The target is the CMP domain of the human DNA-binding protein SATB2. Its site is a patch of helices and loops where aromatic and aliphatic side chains lie alongside an arginine and several aspartates.

Target sequence: GLMIPVFCVVEQLDGSLEYDNREEHAEFVLVRKDVLFSQLVETALLALGYSHSSAAQAQGIIKLGRWNPLPLSYVTDAPDATVADMLQDVYHVVTLKIQLQS

The binder is an antibody Fv, which starts as: VH: EVQLVESGGGLVQPGGSLRLSCAASGFTFSKHTMNWVRQAPGKGLEWVGEIKNRLESYTTHYAESVKGRFTISRDDSKNSLYLQMNSLKTEDTAVYYCARLLGNSFFDMLAASENSPWGQGTTVTVSS VL: DIVMTQTPLSLSVTPGQPASISCKSSQSLLNKFGDNALNWVLQKPGQSPQRLIYEASYRDSGVPDRFSGSGSGTDFTLKISRVEAEDVGVYYCMQSKSLTTFGQGTKLEIK

This is the structural model for those sequences.
């Protein structure tokens, strides 16, 4: 298909953060294969219904298989890399952890 | 079955040129850094160079002993790796291996537990 | 370049006895993923090299459990708990953190 399912765990950093850090909101998000990898976090949050400002300011880390969570830049810094380029073969073992800043 | 098969070795005079090929099968060639490694008679293994994948702009790196004389290239559509050797010297005499070493690139690290194949080698002799 | 130093360069071992090979790197081999970028490669007589151990301590498929790798950072060890005749060959450590560099090799013989 045209989409890759990405498992997303979203954490809030406001006054409810202690509780949210233990009971994380988790949901699969369908992301188009041609989305740039650098735009993955913003795209996922917009698909989940967050505001453009929240989505643009959020930071994410990625859990891949056996590794500790990594900054997304460790996966690739190539500006033309797509979500499909990087995740098509491994999406089933990927968790995208997203921290909202507002 | 994962395989690498080198070809193109032979006898060449000093100052000459030779082009080696390596045919890959059984793994996704286009995602991985590919390497040439050589072994002079009676000596240890010496890394010759590498070529990265498309997302790393096919960047090449070379051992100092071969810089400016050797050029590594690949054709992902043919699952093939190449080594162009120019200005050959007697000290370039060796068995040349094609290898997927599963180094430090993202896809190499993801595949660390997979087969890390070496070819059978092709012999290059540089002699008058 | 990262320099890899193996000791000893030659081992002669009575069958059934243990063997140990040391490999030291001039720089830490811990990569940004938290893995040690250190492999052990064996070249048996007349054969192409083959990887035995990856990421310092994981055996490749088909490698007997008498082979074990250990270490982290700059100091690494390959151990063979009981050497057998089929273990003869040259053992190389190989780093893959920054380009690729091999140790000098350790020739293992049966005495």
């Amino acid at each position: 298909g045209l989409m890759i399912p990405v498992f997303c765990v979203v954490e809030q950093l406001d006054g409810s953060l202690e509780y949210d850090n233990r009971e994380e909101h988790a949901e699969f998000v369908l992301v188009r294969k041609d989305v740039l990898f650098s735009q993955l976090v913003e795209t996922a949050l917009l698909a989940l219904g967050y505001s453009h400002s929240s989505a643009a300011q959020a930071q994410g880390i990625i859990k891949l298989g056996r590794w500790n969570p990594l900054p997304l830049s460790y996966v690739t810094d190539a500006p033309d890399a797509t979500v499909a380029d990087m995740l098509q073969d491994v999406y089933h073992v990927v968790t995208l952890k997203i921290q909202l800043q507002s | 079955e994962v395989q690498l098969v080198e070809s193109g070795g032979g006898l060449v005079q000093p100052g000459g040129s030779l082009r080696l090929s390596c045919a890959a099968s059984g793994f996704t060639f286009s995602k991985h850094t590919m390497n040439w490694v050589r072994q002079a008679p009676g000596k240890g293994l010496e890394w010759v160079g590498e070529i990265k994948n498309r997302l790393e702009s096919y960047t090449t790196h070379y051992a100092e002993s071969v810089k400016g004389r050797f050029t590594i290239s690949r054709d992902d559509s043919k699952n093939s790796l190449y080594l162009q050797m120019n200005s050959l010297k007697t000290e370039d005499t060796a068995v040349y291996y094609c290898a997927r070493l599963l180094g430090n690139s993202f896809f190499d690290m993801l595949a660390a537990s997979e087969n890390s194949p070496w070819g059978q080698g092709t012999t290059v002799t540089v002699s008058s | 370049d990262i320099v890899m130093t193996q000791t000893p360069l030659s081992l002669s071992v009575t069958p059934g006895q243990p063997a140990s090979i040391s490999c030291k790197s001039s720089q830490s081999l811990l990569n940004k993923f938290g893995d040690n970028a250190l492999n052990w490669v064996l070249q048996k007589p007349g054969q192409s090299p083959q990887r035995l151990i990856y990421e310092a301590s994981y055996r490749d498929s088909g490698v007997p459990d008498r082979f074990s790798g250990s270490g982290s950072g700059t100091d690494f060890t390959l151990k063979i708990s009981r050497v057998e005749a089929e273990d003869v060959g040259v053992y190389y450590c190989m780093q893959s953190k920054s380009l690729t560099t091999f140790g000098q090799g350790t020739k293992l013989e049966i005495k």

Binder residues carry HC for heavy chain or LC for light chain, unprefixed residues are the target's, and numbering is sequential along each chain. Every outcome rests on scoring the interface of a predicted structure, so neither structures nor outcomes are measured.

At the start, HC Phe106, HC Met109 and HC Leu110 in CDR-H3 gather around Trp67, joined by LC Phe33 from CDR-L1. HC Leu55 and HC Phe107 rest against Met86. Salt bridges link HC Lys31 to Asp89, HC Arg54 to Asp80 and Asp85, and both LC Asp35 and LC Glu55 to Arg66. Each variant is built from, and compared with, the best design so far, the incumbent.

What happens when HC K31Q, HC L55A, HC F106R and HC M109W come together? The variant is far inferior by the score, and it cannot be placed reliably on the target. It gives up the charge that pairs with Asp89 and puts arginine where phenylalanine meets Leu64, Trp67, Val75 and Met86. Either could be costly, but four simultaneous changes leave the cause open.

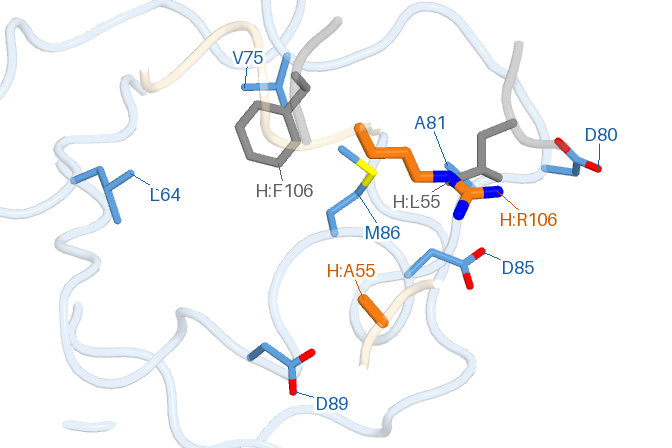
HC F106R and HC L55A are shown with target Leu64, Val75, Ala81, Asp85 and Met86, with old side chains gray, new ones orange and target residues blue. Each close-up shows one of several predicted models, with close polar atoms joined by dashes; some don't hold up in repeat predictions, and the text doesn't count them.

How about HC K31Y, HC F106Y, HC L110G and LC K32Y? This is a large predicted loss, again with no trustworthy pose to read. Tyrosine cannot reproduce the salt bridge from HC Lys31, and glycine has no side chain to lay against Trp67, so lost charge pairing and lost packing are both plausible causes.

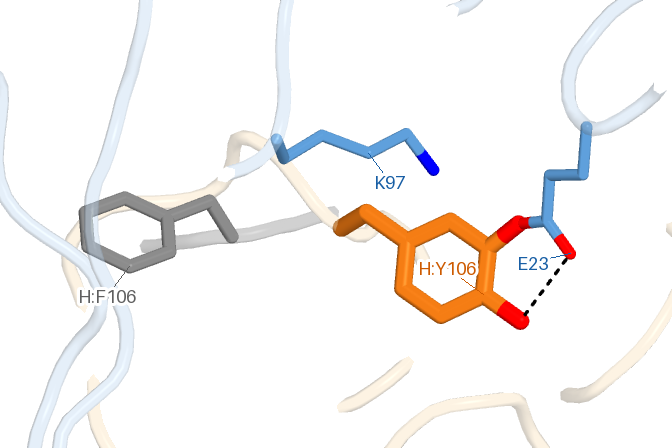
HC F106Y appears with target Glu23 and Lys97, the old binder laid onto the new pose.

What follows from HC E56D, HC F107S and LC L99P? The variant is superior by the score and becomes the incumbent, carrying all three changes forward. HC Ser107 only grazes Met86, where phenylalanine packed, and the other two positions have no stable target contact before or after. Elsewhere, HC Leu55 and LC Lys32 gain backbone hydrogen bonds to Thr76 and Asn68 respectively, while HC Phe106 trades Leu64 for Leu70. The benefit may come indirectly, from how the loops settle.

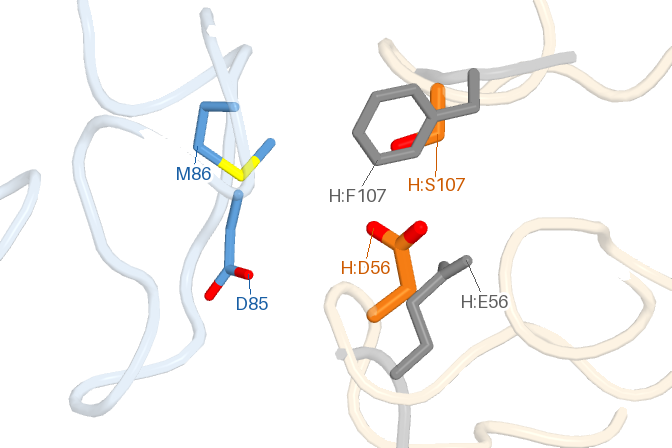
HC F107S and HC E56D are drawn with target Asp85 and Met86.

Where do HC L110I, LC K32L and LC F33T leave the design? It scores about the same, so the incumbent stays. HC Ile110 still meets Trp67 and Val90, and LC Leu32 still meets Tyr74. LC Thr33 keeps Trp67 and exchanges Leu70 for Tyr74. Both light-chain positions retain their backbone hydrogen bonds to Asn68, which may help this combination tolerate such different side chains.

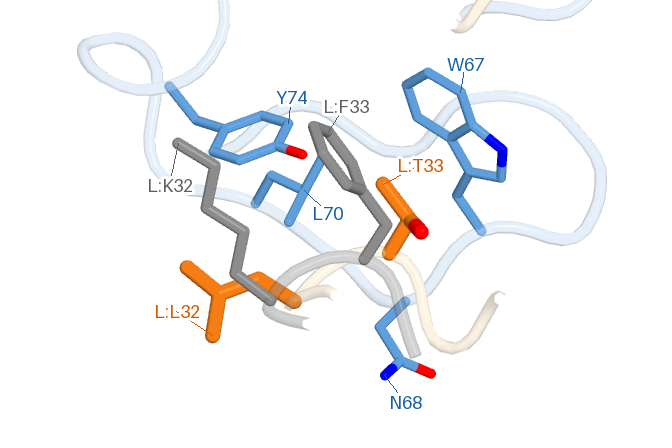
LC F33T and LC K32L are shown with target Trp67, Asn68, Leu70 and Tyr74.

What if the changes are LC N31V, LC K32F, LC F33R and LC E55H? A large predicted loss results. LC Phe32 spreads across Trp67, Leu70 and Tyr74, but LC Arg33 keeps only Trp67, and LC Val31 loses a faint contact with Asn68. Arg66 loses both salt bridges and its packing with LC Tyr58. Removing an acid and adding an arginine near this positive residue is a likely cause, though no change is isolated.

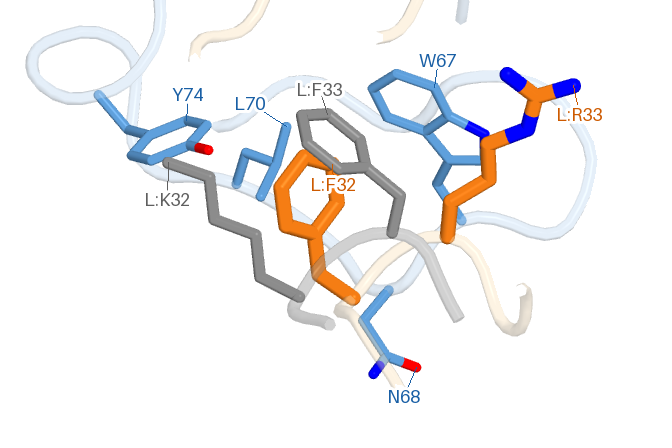
LC K32F and LC F33R appear with target Trp67, Asn68, Leu70 and Tyr74, the old binder overlaid on the new pose.

What does HC L110V do alone? The score is essentially unchanged, and the change is not kept. Valine is one carbon smaller yet still reaches Trp67 and Val90. Together with the earlier isoleucine, this suggests that the position accepts several branched aliphatic shapes.

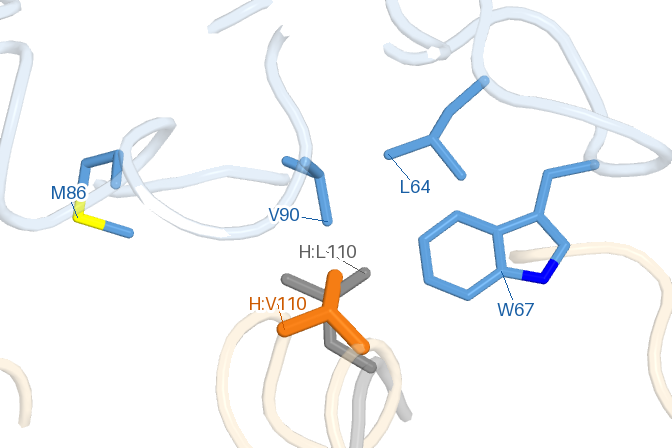
HC L110V is drawn with target Leu64, Trp67, Met86 and Val90.

And HC H32F, in CDR-H1? It is inferior by the score. Neither ring makes a lasting target contact. Elsewhere the hydrogen bond from HC Leu55 to Thr76 disappears, but it also does so in the previous, neutral variant, so the contacts do not explain this result.

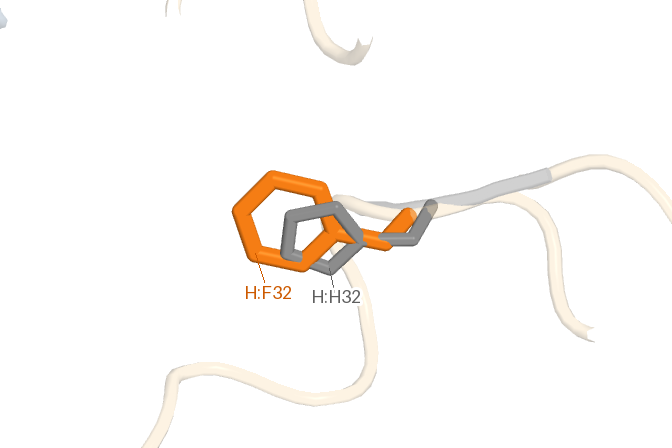
HC H32F is shown with no target residue close enough to draw.

How does the design respond to HC K31Y, HC L55Y, HC F106Y and LC Y58W? It takes a predicted loss. HC Tyr55 adds hydrogen bonds with Asp77 and Asp85, and HC Tyr106 bonds to the Met86 backbone while leaving Leu70. Meanwhile, HC Tyr31 only brushes Asp89, formerly held in a salt bridge, and LC Trp58 hardly reaches Arg66. The new bonds apparently fail to make up for what is given away.

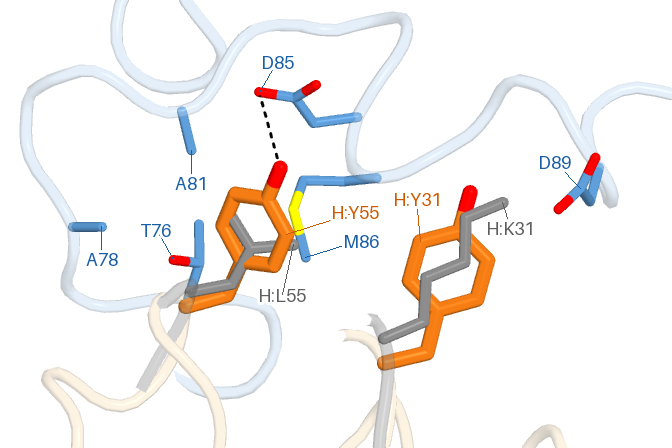
HC L55Y and HC K31Y appear with target Thr76, Ala78, Ala81, Asp85, Met86 and Asp89.

What comes of combining HC H32F with HC M109L and LC D35N? By the score, this variant is far inferior. HC Leu109 packs against Trp67 as methionine does, but neutral LC Asn35 loses both the salt bridge to Arg66 and the hydrogen bond to Trp67. That may add to the cost already seen for HC H32F alone.

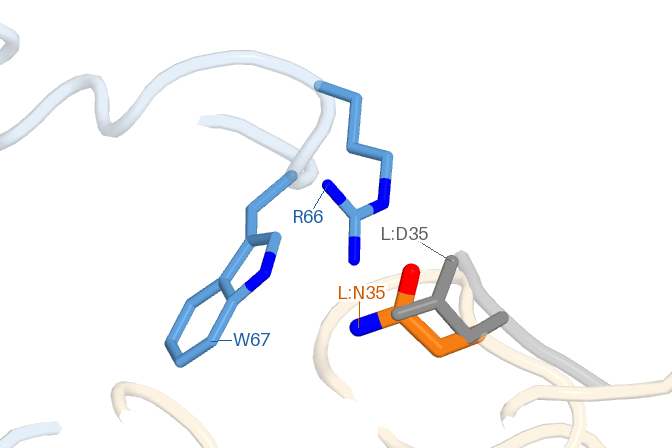
LC D35N is shown with target Arg66 and Trp67.

What is the effect of LC F33A by itself? The predicted loss is large. Alanine keeps the backbone bond with Asn68 and contact with Trp67, but no longer reaches Leu70, and both salt bridges to Arg66 vanish. Since threonine is tolerated here alongside other changes, a ring is not always required. Alanine may simply be too small to keep this part of the interface seated.

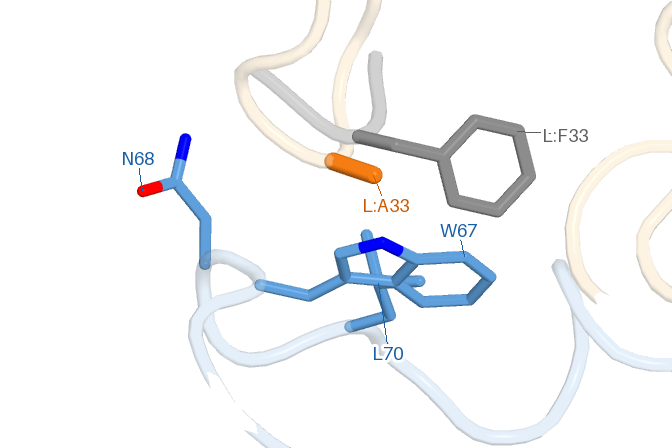
LC F33A is drawn with target Trp67, Asn68 and Leu70.

How does HC F106L fare? It is far inferior by the score, and no dependable pose emerges. In the incumbent, this CDR-H3 phenylalanine spans Trp67, Leu70, Val75 and Met86. Leucine is also hydrophobic, so this single change suggests that the patch needs the size and flat shape of the ring.

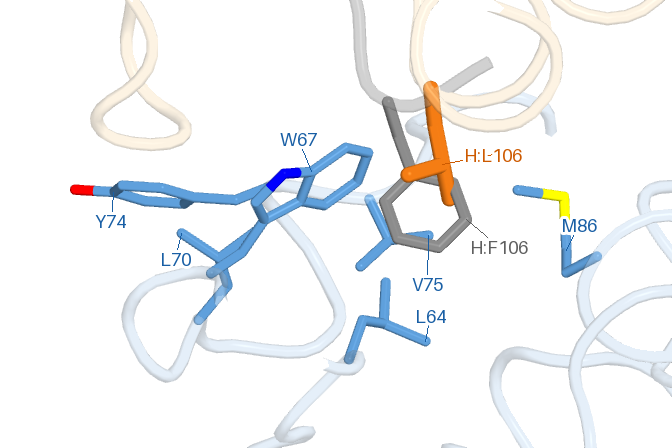
HC F106L appears with target Leu64, Trp67, Leu70, Tyr74, Val75 and Met86.

What about HC L55W, in CDR-H2? It brings a slight predicted gain and joins the incumbent. Tryptophan keeps leucine's contacts with Thr76, Ala81, Asp85 and Met86, and adds packing against Ala78 and a bond between its backbone and that of Asp77. The broader side chain seems to cover this loop better. HC Arg54 loses Asp85 and HC Phe106 loses Met86, which may limit the benefit.

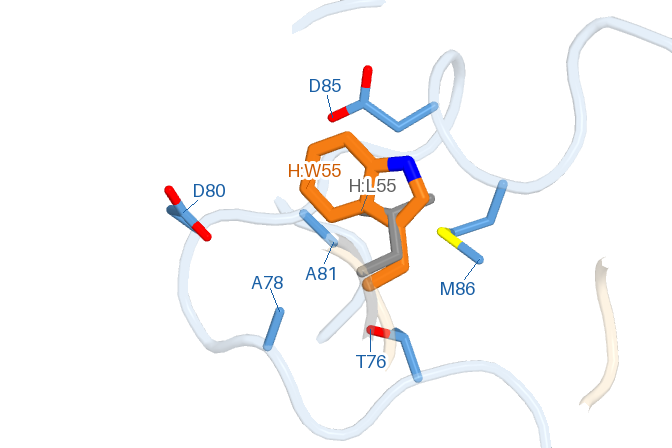
HC L55W is shown with target Thr76, Ala78, Asp80, Ala81, Asp85 and Met86.

Which way does HC S105D move the design? It gives a predicted loss. Neither side chain steadily touches the target, and the only contact lost is between LC Tyr58 and Arg66. A new charge beside HC Phe106 might disturb CDR-H3, but the contacts offer no clear explanation.

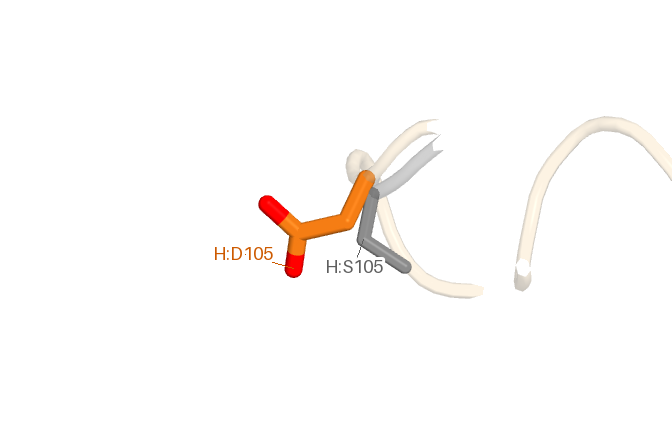
HC S105D appears without target residues, as none is close enough to draw.

What happens with HC W55L, HC L101G, HC S107F and LC D35I? The variant is about level with the incumbent, which stays. HC Leu55 loses the bonds to Thr76 and Asp77, HC Phe107 regains Met86, and HC position 101 remains without steady contact. LC Ile35 replaces polar bonds to Arg66 and Trp67 with packing, while LC Tyr58 gains a hydrogen bond to Arg66. The acid at LC position 35 thus looks replaceable when other contacts compensate.

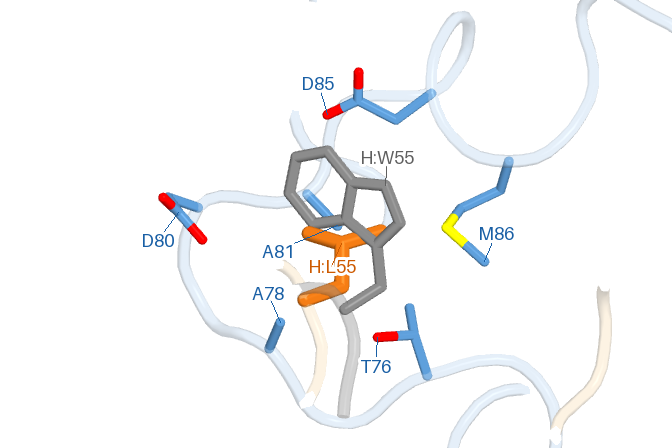
HC W55L is drawn with target Thr76, Ala78, Asp80, Ala81, Asp85 and Met86.

And with HC F29I, HC S107F, LC F33Y and LC T100L? This variant is slightly superior by the score, and all four changes pass into the incumbent. HC Phe107 again packs against Met86, and LC Tyr33 preserves the contacts with Trp67, Asn68 and Leu70. The other two positions have no stable target contact before or after. LC Tyr58 gains a hydrogen bond to Arg66 as LC Asp35 loses one to Trp67. No single change can take the credit.

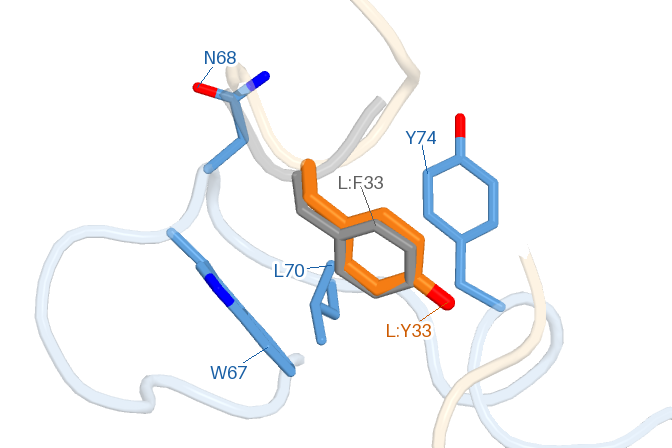
LC F33Y is shown with target Trp67, Asn68, Leu70 and Tyr74.

Where do HC W55H, HC L110Y and LC Y33E lead? They lead to a large predicted loss and a pose too uncertain to interpret. The incumbent's contacts suggest possible reasons: a smaller ring over Ala81 and Met86, a bulkier one against Leu64 and Val90, and a charge facing the nonpolar surfaces of Trp67 and Leu70.

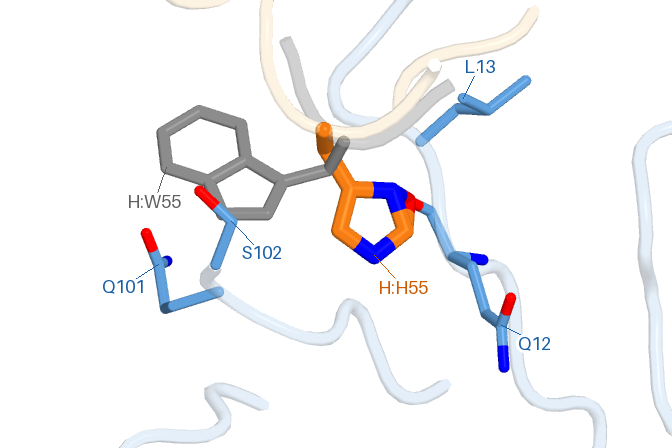
HC W55H appears with target Gln12, Leu13, Gln101 and Ser102, the old binder laid onto the new pose.

What do HC D56N, HC S57R, HC L110F and LC Y33V do together? The score marks the variant as far inferior. HC Asn56 removes a like charge near Asp77, HC Arg57 bonds to that aspartate's backbone, and LC Val33 keeps tyrosine's partners. However, HC Phe110 leaves Trp67 for Val93, LC Lys32 loses Asn68 and Tyr74, and LC Tyr58 loses its bond to Arg66. Rearrangement around Trp67 may outweigh any relief of repulsion.

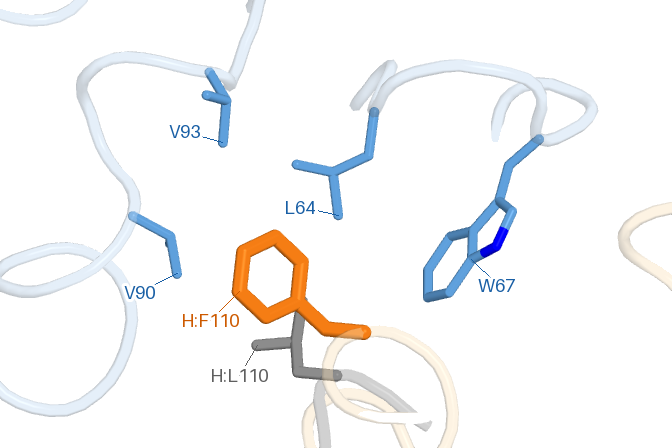
HC L110F is drawn with target Leu64, Trp67, Val90 and Val93.

How do HC F107M, HC M109F and LC Y33L compare with the incumbent? They produce a large predicted loss. Each new side chain keeps its predecessor's partners, yet HC Phe106 loses Trp67 as it gains Met86. The altered shapes may displace that ring, though the responsible change cannot be singled out.

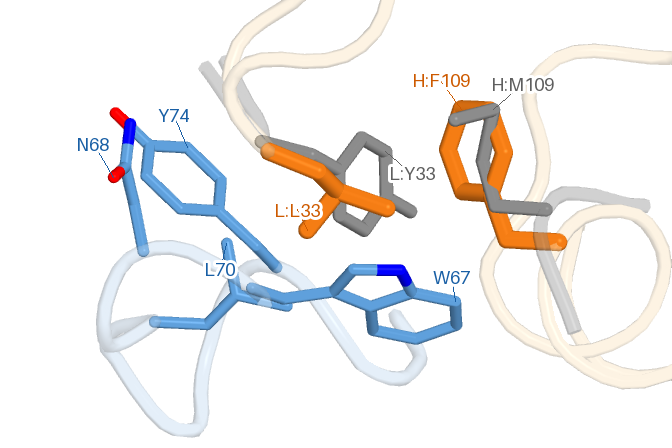
LC Y33L and HC M109F are shown with target Trp67, Asn68, Leu70 and Tyr74.

The best design overall carries HC F29I, HC L55W, HC E56D, LC F33Y, LC L99P and LC T100L, with HC Phe107 restored. It is far superior to the start by the score, and its interface is predicted with confidence.

Final sequence: VH: EVQLVESGGGLVQPGGSLRLSCAASGFTISKHTMNWVRQAPGKGLEWVGEIKNRWDSYTTHYAESVKGRFTISRDDSKNSLYLQMNSLKTEDTAVYYCARLLGNSFFDMLAASENSPWGQGTTVTVSS VL: DIVMTQTPLSLSVTPGQPASISCKSSQSLLNKYGDNALNWVLQKPGQSPQRLIYEASYRDSGVPDRFSGSGSGTDFTLKISRVEAEDVGVYYCMQSKSPLTFGQGTKLEIK

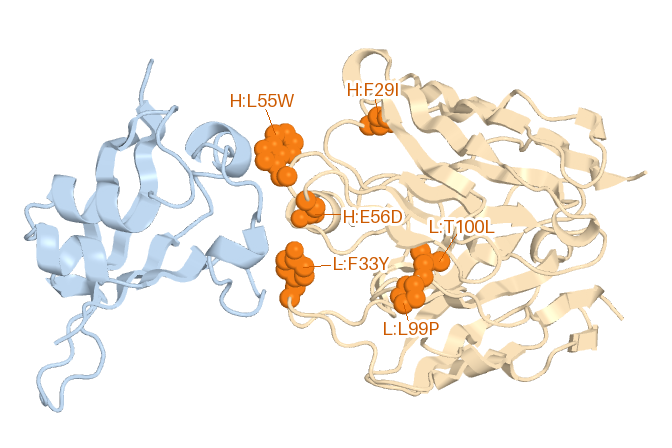
The whole final complex shows the target in pale blue and the binder in pale orange, with side chains that differ from the start as orange spheres.

What, then, does this target want from a binder? The predictions favor a closely fitted hydrophobic cluster around Trp67. Phenylalanine belongs at HC position 106, where it also reaches Leu64, Leu70 and Val75, supported by HC Met109 and a branched aliphatic residue at HC position 110. Tyrosine or phenylalanine suits LC position 33, covering Trp67 and Leu70 while the CDR-L1 backbone bonds to Asn68. Tryptophan has a slight edge over leucine at HC position 55, against Ala81, Asp85 and Met86, whereas HC position 107 accommodates either phenylalanine or serine.

Around that cluster, the favored designs match the target's charges. HC Lys31 faces Asp89, HC Arg54 faces Asp80 and Asp85, and LC Glu55 holds Arg66 with help from LC Tyr58. The predictions argue against leucine at HC position 106, alanine at LC position 33, and HC H32F or HC S105D, even though those last two lack steady target contacts. Less certainly, because the changes come in groups, they also disfavor glycine or aromatics at HC position 110, charged residues in the hydrophobic cluster, and leaving Arg66 or Asp89 without a partner.